# Designing a minibinder against nucleoside diphosphate kinase

The target was a nucleoside diphosphate kinase from an insect (Neoptera), an enzyme that transfers phosphate between nucleotides.

Target sequence: MADNKERTFIMVKPDGVQRGLVGEIIQRFEKKGFKLVALKFTWPSEELLQKHYSDLSSKPFFPGLVKYMSSGPVVPMVWEGLNVVKTGRQILGATNPADSLPGTIRGDLCIQVGRNIIHGSDAVDSAKKEIDLWFTEKEVVGWTQAAENWIYE

The binder was a helical protein of 63 residues.

Starting sequence: SLKAMKLRILQNMANAVYAMFIALKEMLKETDSKKRKKRIKEEMEEYEEIVAELKQMQKEVRQ

Predicted starting complex, target first:
């Protein structure tokens, strides 16, 4: 069943923000034809990051990791469109930039795995959880893209 | 000061390990090979040990 309303969570990480790559990243998703339905520039709290990385909560280094990840601003976003979770991952490229193809965000803009600039949801279920964590319902915008009939049949 | 410089260097090293650990966790989700997954998990354990050593060194500098 085709679902043009599927959503994914994409977040520009602190290194992507520091490198000034936010606009480039937005442009790649828009050029593909995906619809932006939420975006904010935010300095995340440690509490929020504790929830985001909760599967690591038992690790001794967890407090340090959370403090590091809250050390600068990020750009969480929600993109909507057909197969956006899978396609969004393809647009990002492999987590290790050395394995990422030219034409992907990481393949074009990154060199080292520890500086891979962006996060994207790996599945629809994780996308729903990440969206609900980072955005209130009011922060997700319902709107009609005038170009919809030029992107989808 | 030397003390502050040492603490800054050690923290930079720890932050690099945190970034690597997060990336390796994501790589596990992308990898289908059990052999590669095992290797990634082993590398993650090595980084856990490195962070523990770095934190101990920071405590010793602060004493």
């Amino acid at each position: 069943m085709a679902d043009n309303k599927e959503r994914t969570f994409i977040m520009v990480k602190p290194d992507g923000v520091q490198r000034g790559l936010v606009g480039e990243i937005i442009q790649r998703f828009e050029k593909k034809g995906f619809k932006l339905v939420a975006l904010k520039f935010t300095w995340p709290s440690e509490e929020l990051l504790q929830k985001h990385y909760s599967d690591l909560s038992s690790k001794p280094f967890f407090p340090g990791l959370v403090k590091y990840m809250s050390s600068g601003p990020v750009v969480p976003m929600v993109w909507e469109g057909l197969n956006v979770v899978k396609t969004g991952r393809q647009i990002l490229g492999a987590t290790n930039p050395a394995d990422s193809l030219p034409g992907t965000i990481r393949g074009d803009l990154c060199i080292q795995v520890g500086r891979n600039i962006i996060h994207g949801s790996d599945a629809v279920d994780s996308a729903k959880k990440e969206i609900d964590l980072w955005f209130t319902e009011k922060e997700v915008v319902g709107w009609t893209q005038a170009a919809e009939n030029w992107i989808y049949e | 000061s030397l003390k502050a410089m040492k603490l800054r260097i050690l923290q930079n090293m720890a932050n690099a390990v945190y970034a690597m650990f997060i990336a390796l966790k994501e790589m596990l989700k992308e990898t289908d090979s059990k052999k590669r997954k095992k290797r990634i998990k082993e590398e993650m354990e090595e980084y856990e040990e490195i962070v523990a050593e770095l934190k101990q060194m920071q405590k010793e500098v602060r004493q």

The target's site combined a hydrophobic patch (Tyr53, Leu56, Phe61, Leu65, Tyr68 and Met69) with polar residues, including Lys13, Asp55, Arg89, Thr95, Arg115 and Asp122. The binder's first helix lay across this site, while its second helix reached the loop around target Phe61.

All structures and outcomes here were predicted by computation, and none was checked by experiment. Each trial modified the running best and was compared with it.

## 1. K25W

K25W was predicted to stabilize the complex and became the running best. In the binder's first helix, Lys25 had formed a salt bridge with target Asp55 and touched Leu56. Tryptophan gave up the charge pair but lay against target Tyr53, Asp55 and Leu56. Its broad ring probably buried enough surface to outweigh that loss and others nearby, including binder Lys29's salt bridge to target Asp122.

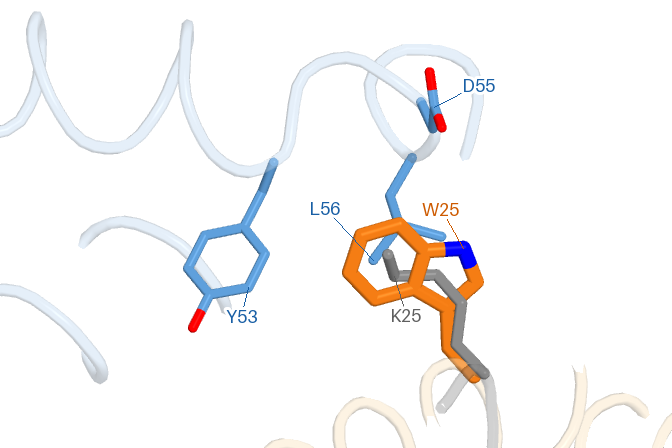
K25W is shown with the old side chain in gray, the new one in orange, and target Tyr53, Asp55 and Leu56 in blue. Throughout, dashed lines are the polar contacts of just the one model drawn; the discussion ignores those that don't recur across predictions.

## 2. N15L+A19S+E30P+V51L

This combination was predicted to destabilize the complex and was discarded. Binder Asn15 and Ala19 had touched target Tyr68, binder Glu30 had engaged target Arg89 and Thr95, and binder Val51 had met target Phe61. The variant could not be placed reliably. Proline disrupts helical hydrogen bonding, making E30P a suspect, but its effect was not isolated.

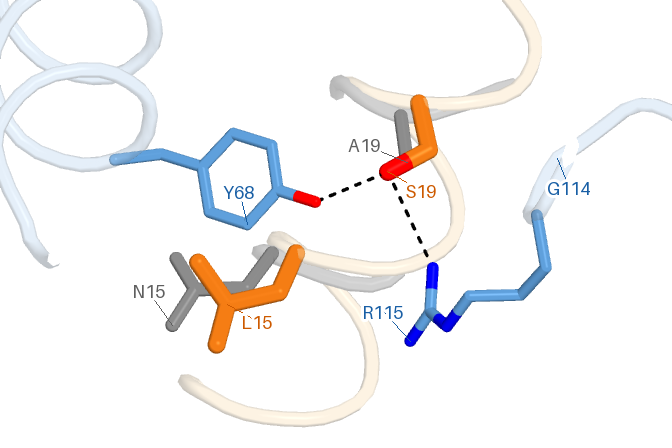
A19S and N15L are shown with target Tyr68, Gly114 and Arg115.

## 3. Y18L+A23L+E26S+E30Y

A large destabilization was predicted for these substitutions, which were not kept. They removed binder Tyr18's ring from the hydrophobic patch, enlarged binder Ala23 beside target Val113, and eliminated the glutamates paired with target Lys13 and Arg89. No dependable binding arrangement emerged, so lost packing, crowding and lost charge pairs all remained possible causes.

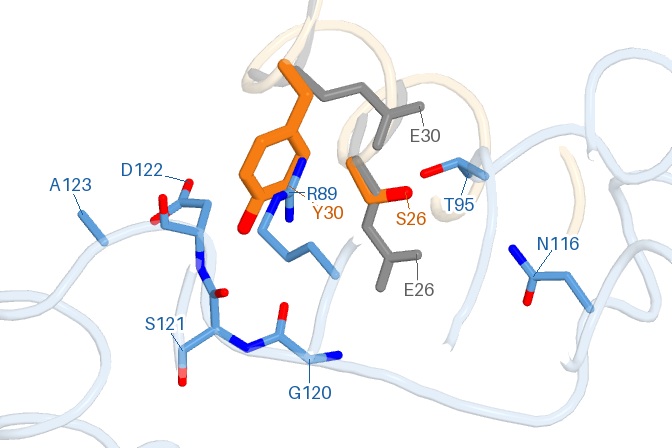
E30Y and E26S, overlaid on the earlier design's pose, appear near target Arg89, Thr95, Asn116 and Asp122.

## 4. W25L

W25L was predicted to destabilize the complex, so tryptophan stayed. Leucine still reached target Leu56 but lost Tyr53 and Asp55, and a new salt bridge from binder Glu26 to target Arg106 did not make up the difference. Hydrophobicity alone seemed insufficient without the reach of a large ring.

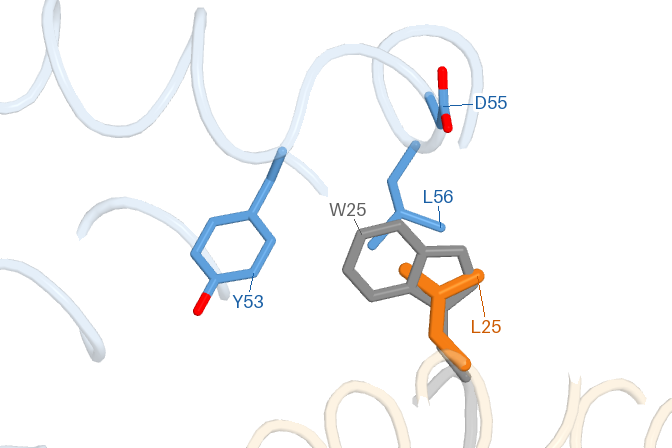
W25L is shown beside target Tyr53, Asp55 and Leu56.

## 5. Y18T

Predicted stability fell with Y18T, and the substitution was dropped. Binder Tyr18 had rested against target Phe61, Gly64, Leu65 and Tyr68. The variant's placement was uncertain, but threonine, which is short and less suited to helices, probably could not cover that surface.

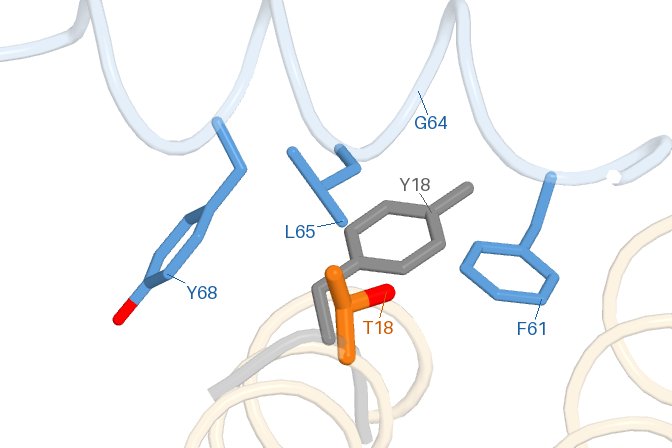
Y18T is shown with target Phe61, Gly64, Leu65 and Tyr68.

## 6. A4E+M20E+F21L+W25Y

Together, these substitutions left predicted stability about the same, and none was adopted. Binder Tyr25 preserved tryptophan's contacts and added a hydrogen bond to target Asp55. Binder Glu20 only grazed target Val113 and Gly114, where methionine had packed, while binder Leu21 retained only target Phe61. Binder position 4 stayed off the interface. Gains and losses may have cancelled.

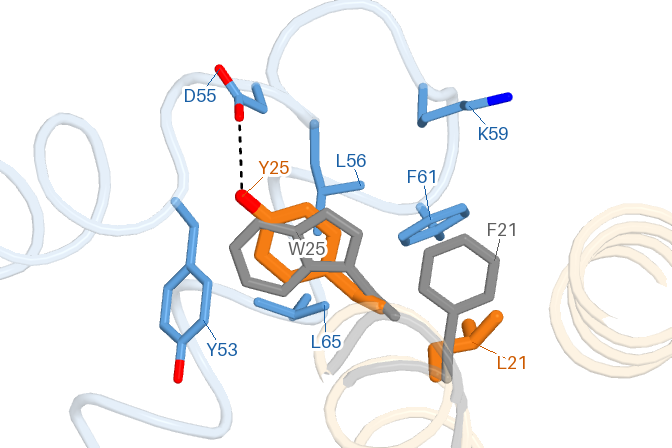
W25Y and F21L appear with target Tyr53, Asp55, Leu56, Lys59 and Phe61.

## 7. Y18V

Y18V was predicted to destabilize the complex and was rejected. Valine kept contact with target Leu65 but lost Phe61, Gly64 and Tyr68, and binder Ile22 lost target Tyr53. Like threonine, this short, branched side chain apparently covered too little of the patch.

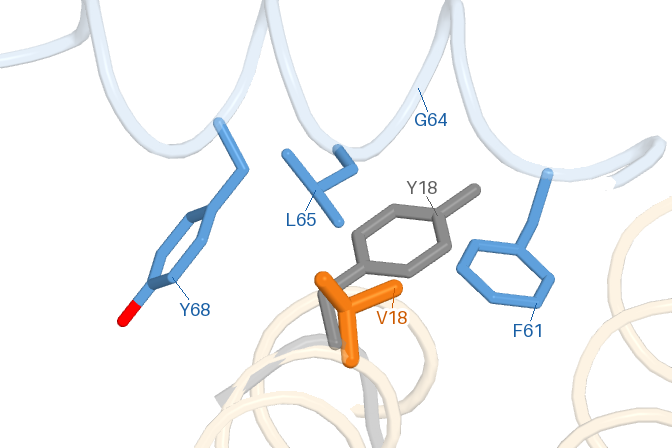
Y18V is shown against target Phe61, Gly64, Leu65 and Tyr68.

## 8. E30T

E30T was roughly neutral for predicted stability, leaving the running best unchanged. Binder Glu30 had made a salt bridge with target Arg89 and hydrogen bonds with Thr95, whereas threonine merely brushed them. Those polar interactions may have offered little net benefit, as often happens when water competes for the same groups.

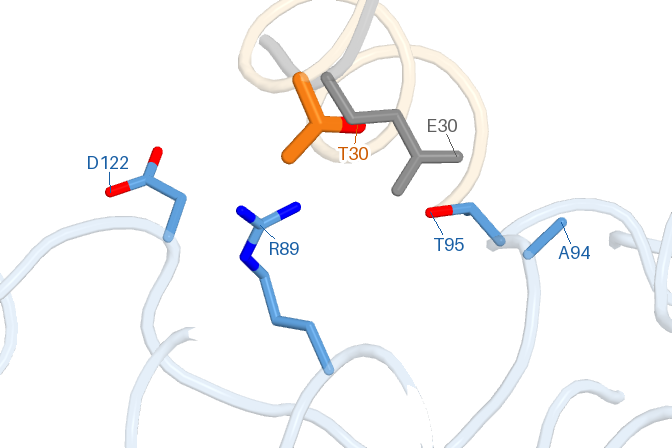
E30T is shown near target Arg89, Ala94, Thr95 and Asp122.

## 9. F21L

On its own, F21L was predicted to stabilize the complex, and it joined K25W in the running best. Binder Phe21 had touched target Leu56, Lys59 and Phe61, while leucine touched only Phe61. Binder Ile22 gained target Tyr68, although binder Tyr18 and Val51 lost target Phe61. The smaller side chain may have let the helix settle better, but the contacts alone did not explain the gain.

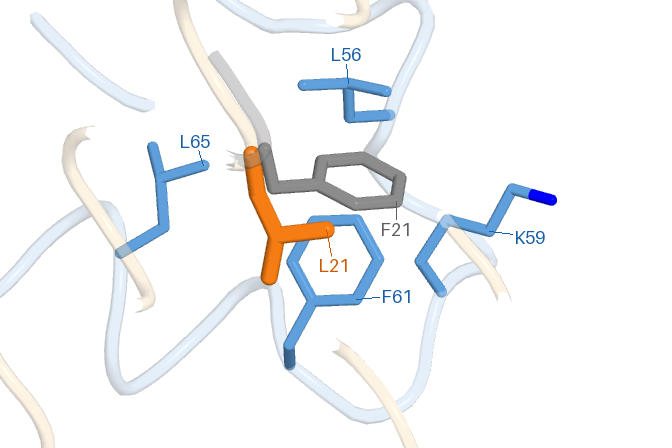
F21L is shown with target Leu56, Lys59, Phe61 and Leu65.

## 10. N15F+Y18M+W25N+K29R

This set was predicted to destabilize the complex and was not retained. Binder Phe15 added contacts with target Lys67 and Ser71, binder Met18 covered tyrosine's partners plus target Phe61, and binder Arg29 formed salt bridges with target Asp55 and Asp122. Binder Asn25, however, kept only target Leu56, as leucine had. Losing the rings at positions 25 and 18 plausibly outweighed the additions.

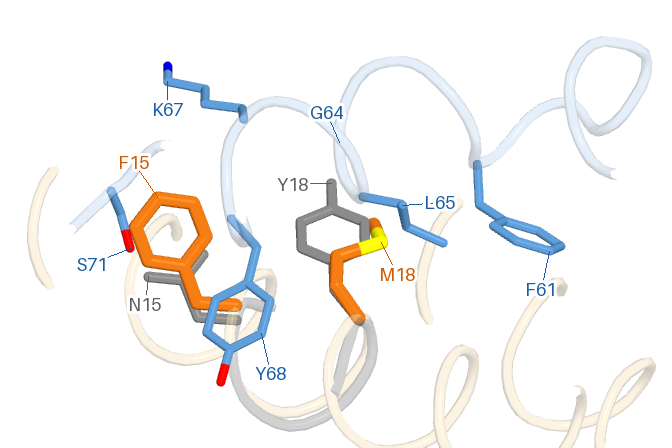
Y18M and N15F appear with target Phe61, Leu65, Lys67, Tyr68 and Ser71.

## 11. R36E

R36E made essentially no difference to predicted stability and was not adopted here. Arg36, in the binder's second helix, had only skimmed target Asp99, and glutamate made no lasting contact. The position seemed too peripheral for charge reversal to matter.

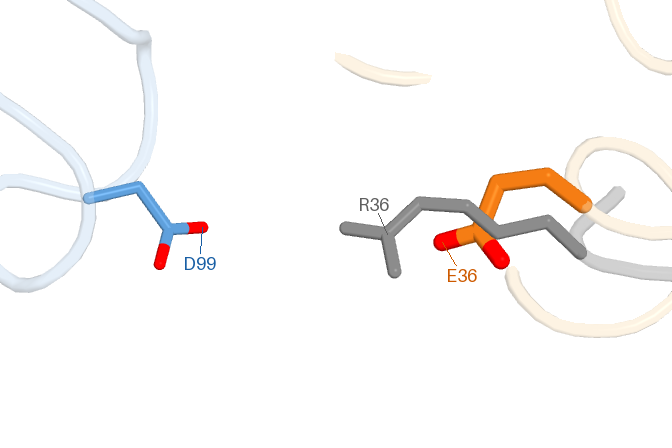
R36E is shown near target Asp99.

## 12. I22W+A23Q+E26Y+K29N

These substitutions were predicted to destabilize the complex severely and were discarded. Binder Ile22 had nestled among target Tyr53, Leu65, Tyr68 and Met69, binder Ala23 had met target Val113, and binder Glu26 had paired with target Lys13. Binder Lys29 had been marginal. The variant had no reliable placement, though enlarging closely fitted residues could have pushed the helix away.

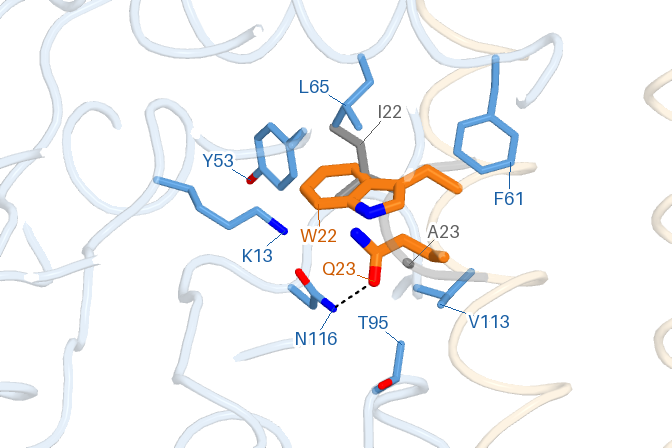
I22W and A23Q are shown with target Lys13, Tyr53, Leu65 and Val113.

## 13. E48S

A more stable complex was predicted with E48S, which entered the running best. At this position in the binder's second helix, glutamate and serine both touched target Phe61, so the contacts offered no clear explanation. A small, neutral side chain may have been easier to accommodate beside that ring.

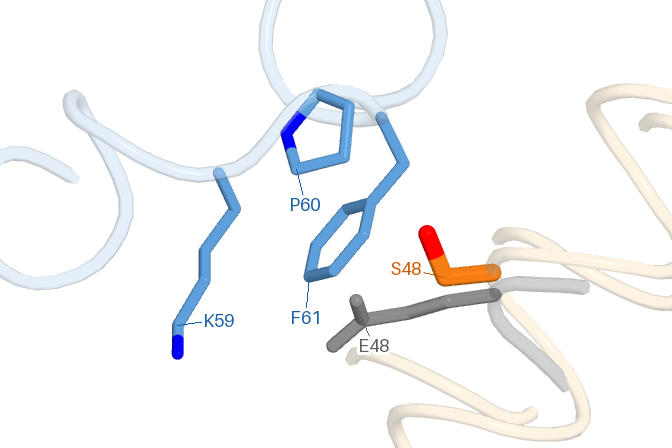
E48S is shown beside target Lys59, Pro60 and Phe61.

## 14. E30K

E30K was predicted to destabilize the complex, so glutamate remained. Lysine lost the salt bridge to target Arg89 and the hydrogen bond to Thr95, and brought positive charge near target Arg89 and Arg106. Since threonine had surrendered those bonds without evident cost, repulsion was the likelier cause.

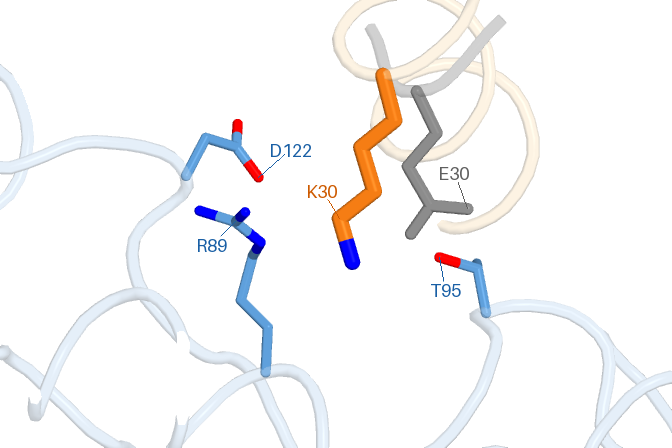
E30K is shown with target Arg89, Thr95 and Asp122.

## 15. I22V+W25A+E26D+K29E

Predicted stability dropped sharply with this combination, and the running best stood. Binder Val22 lost target Tyr68, binder Ala25 scarcely reached target Leu56, and binder Asp26 lost the salt bridge to target Lys13. Binder Glu29 also sat near the target's acidic Asp55 and Asp122. Thinner packing and poorer charge matching probably both contributed.

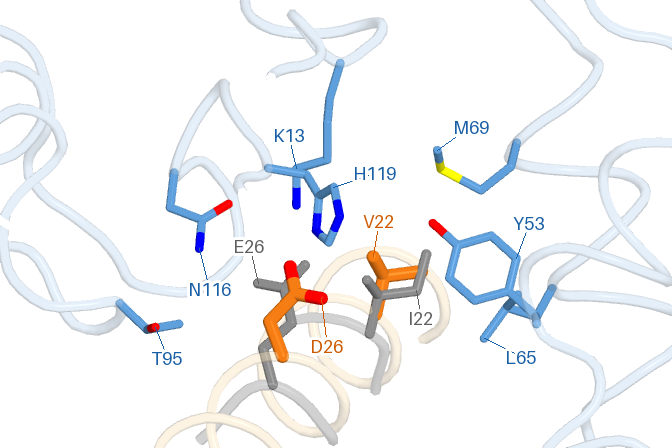
I22V and E26D appear with target Lys13, Tyr53, Leu65, Met69 and Thr95.

## 16. S48H

S48H was predicted to destabilize the complex, and serine was kept. Histidine maintained contact with target Phe61 and added Pro60. Because serine had outperformed both glutamate and histidine, this position seemed to favor a small side chain over extra contact.

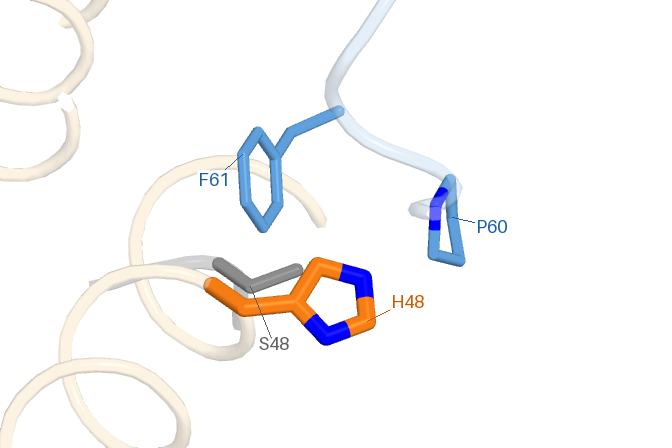
S48H is shown beside target Pro60 and Phe61.

## 17. M5E+N12D+A16D+R36E

These acidic substitutions were predicted to stabilize the complex and were all kept. Binder Ala16 had hardly reached target Arg115, whereas aspartate formed a salt bridge with it, and binder Ala19 gained contact with target Gly114. Binder positions 5, 12 and 36 had no persistent target contact before or after. The salt bridge was a plausible explanation, although A16D was never tested alone.

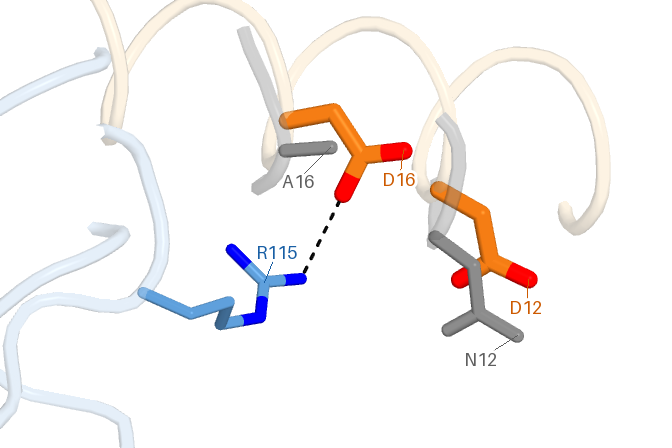
A16D and N12D are shown with target Arg115.

## What the predictions favored

The overall best design came from trial 17 and carried M5E+N12D+A16D+F21L+K25W+R36E+E48S. It was predicted to form a far more stable complex than the starting design, with a confidently modelled interface.

Final sequence: SLKAEKLRILQDMANDVYAMLIALWEMLKETDSKKEKKRIKEEMEEYSEIVAELKQMQKEVRQ

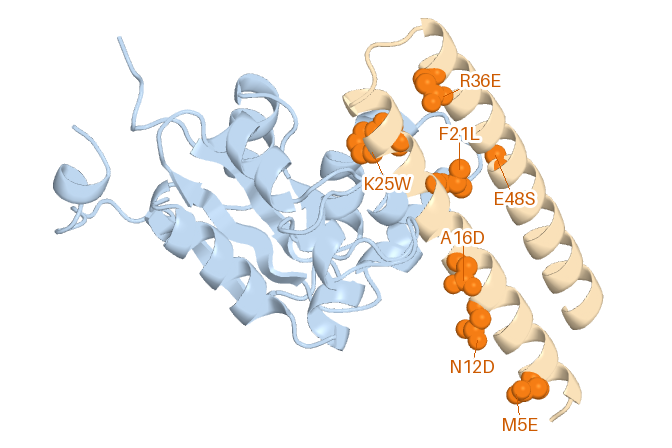
The final complex is shown with the target in pale blue, the binder in pale orange, and side chains that differ from the start as orange spheres.

The predictions favored a first helix that covered the target's hydrophobic patch with binder Tyr18, Ile22 and a large aromatic residue at 25. Single substitutions supported Tyr18 and Trp25, whereas Ile22 was changed only in combinations. Beside target Phe61, smaller binder residues fared better: leucine at 21 and serine at 48.

Around that core, the favored design set binder Asp16 against target Arg115 and binder Glu26 against target Lys13, though neither contribution was isolated. Binder position 30 accepted glutamate or threonine.

The predictions argued against short, branched residues at binder position 18, loss of the ring at 25, positive charge at 30 and bulk at 48. Less directly, they also disfavored proline in the first helix and enlarging positions 22, 23 and 26 together.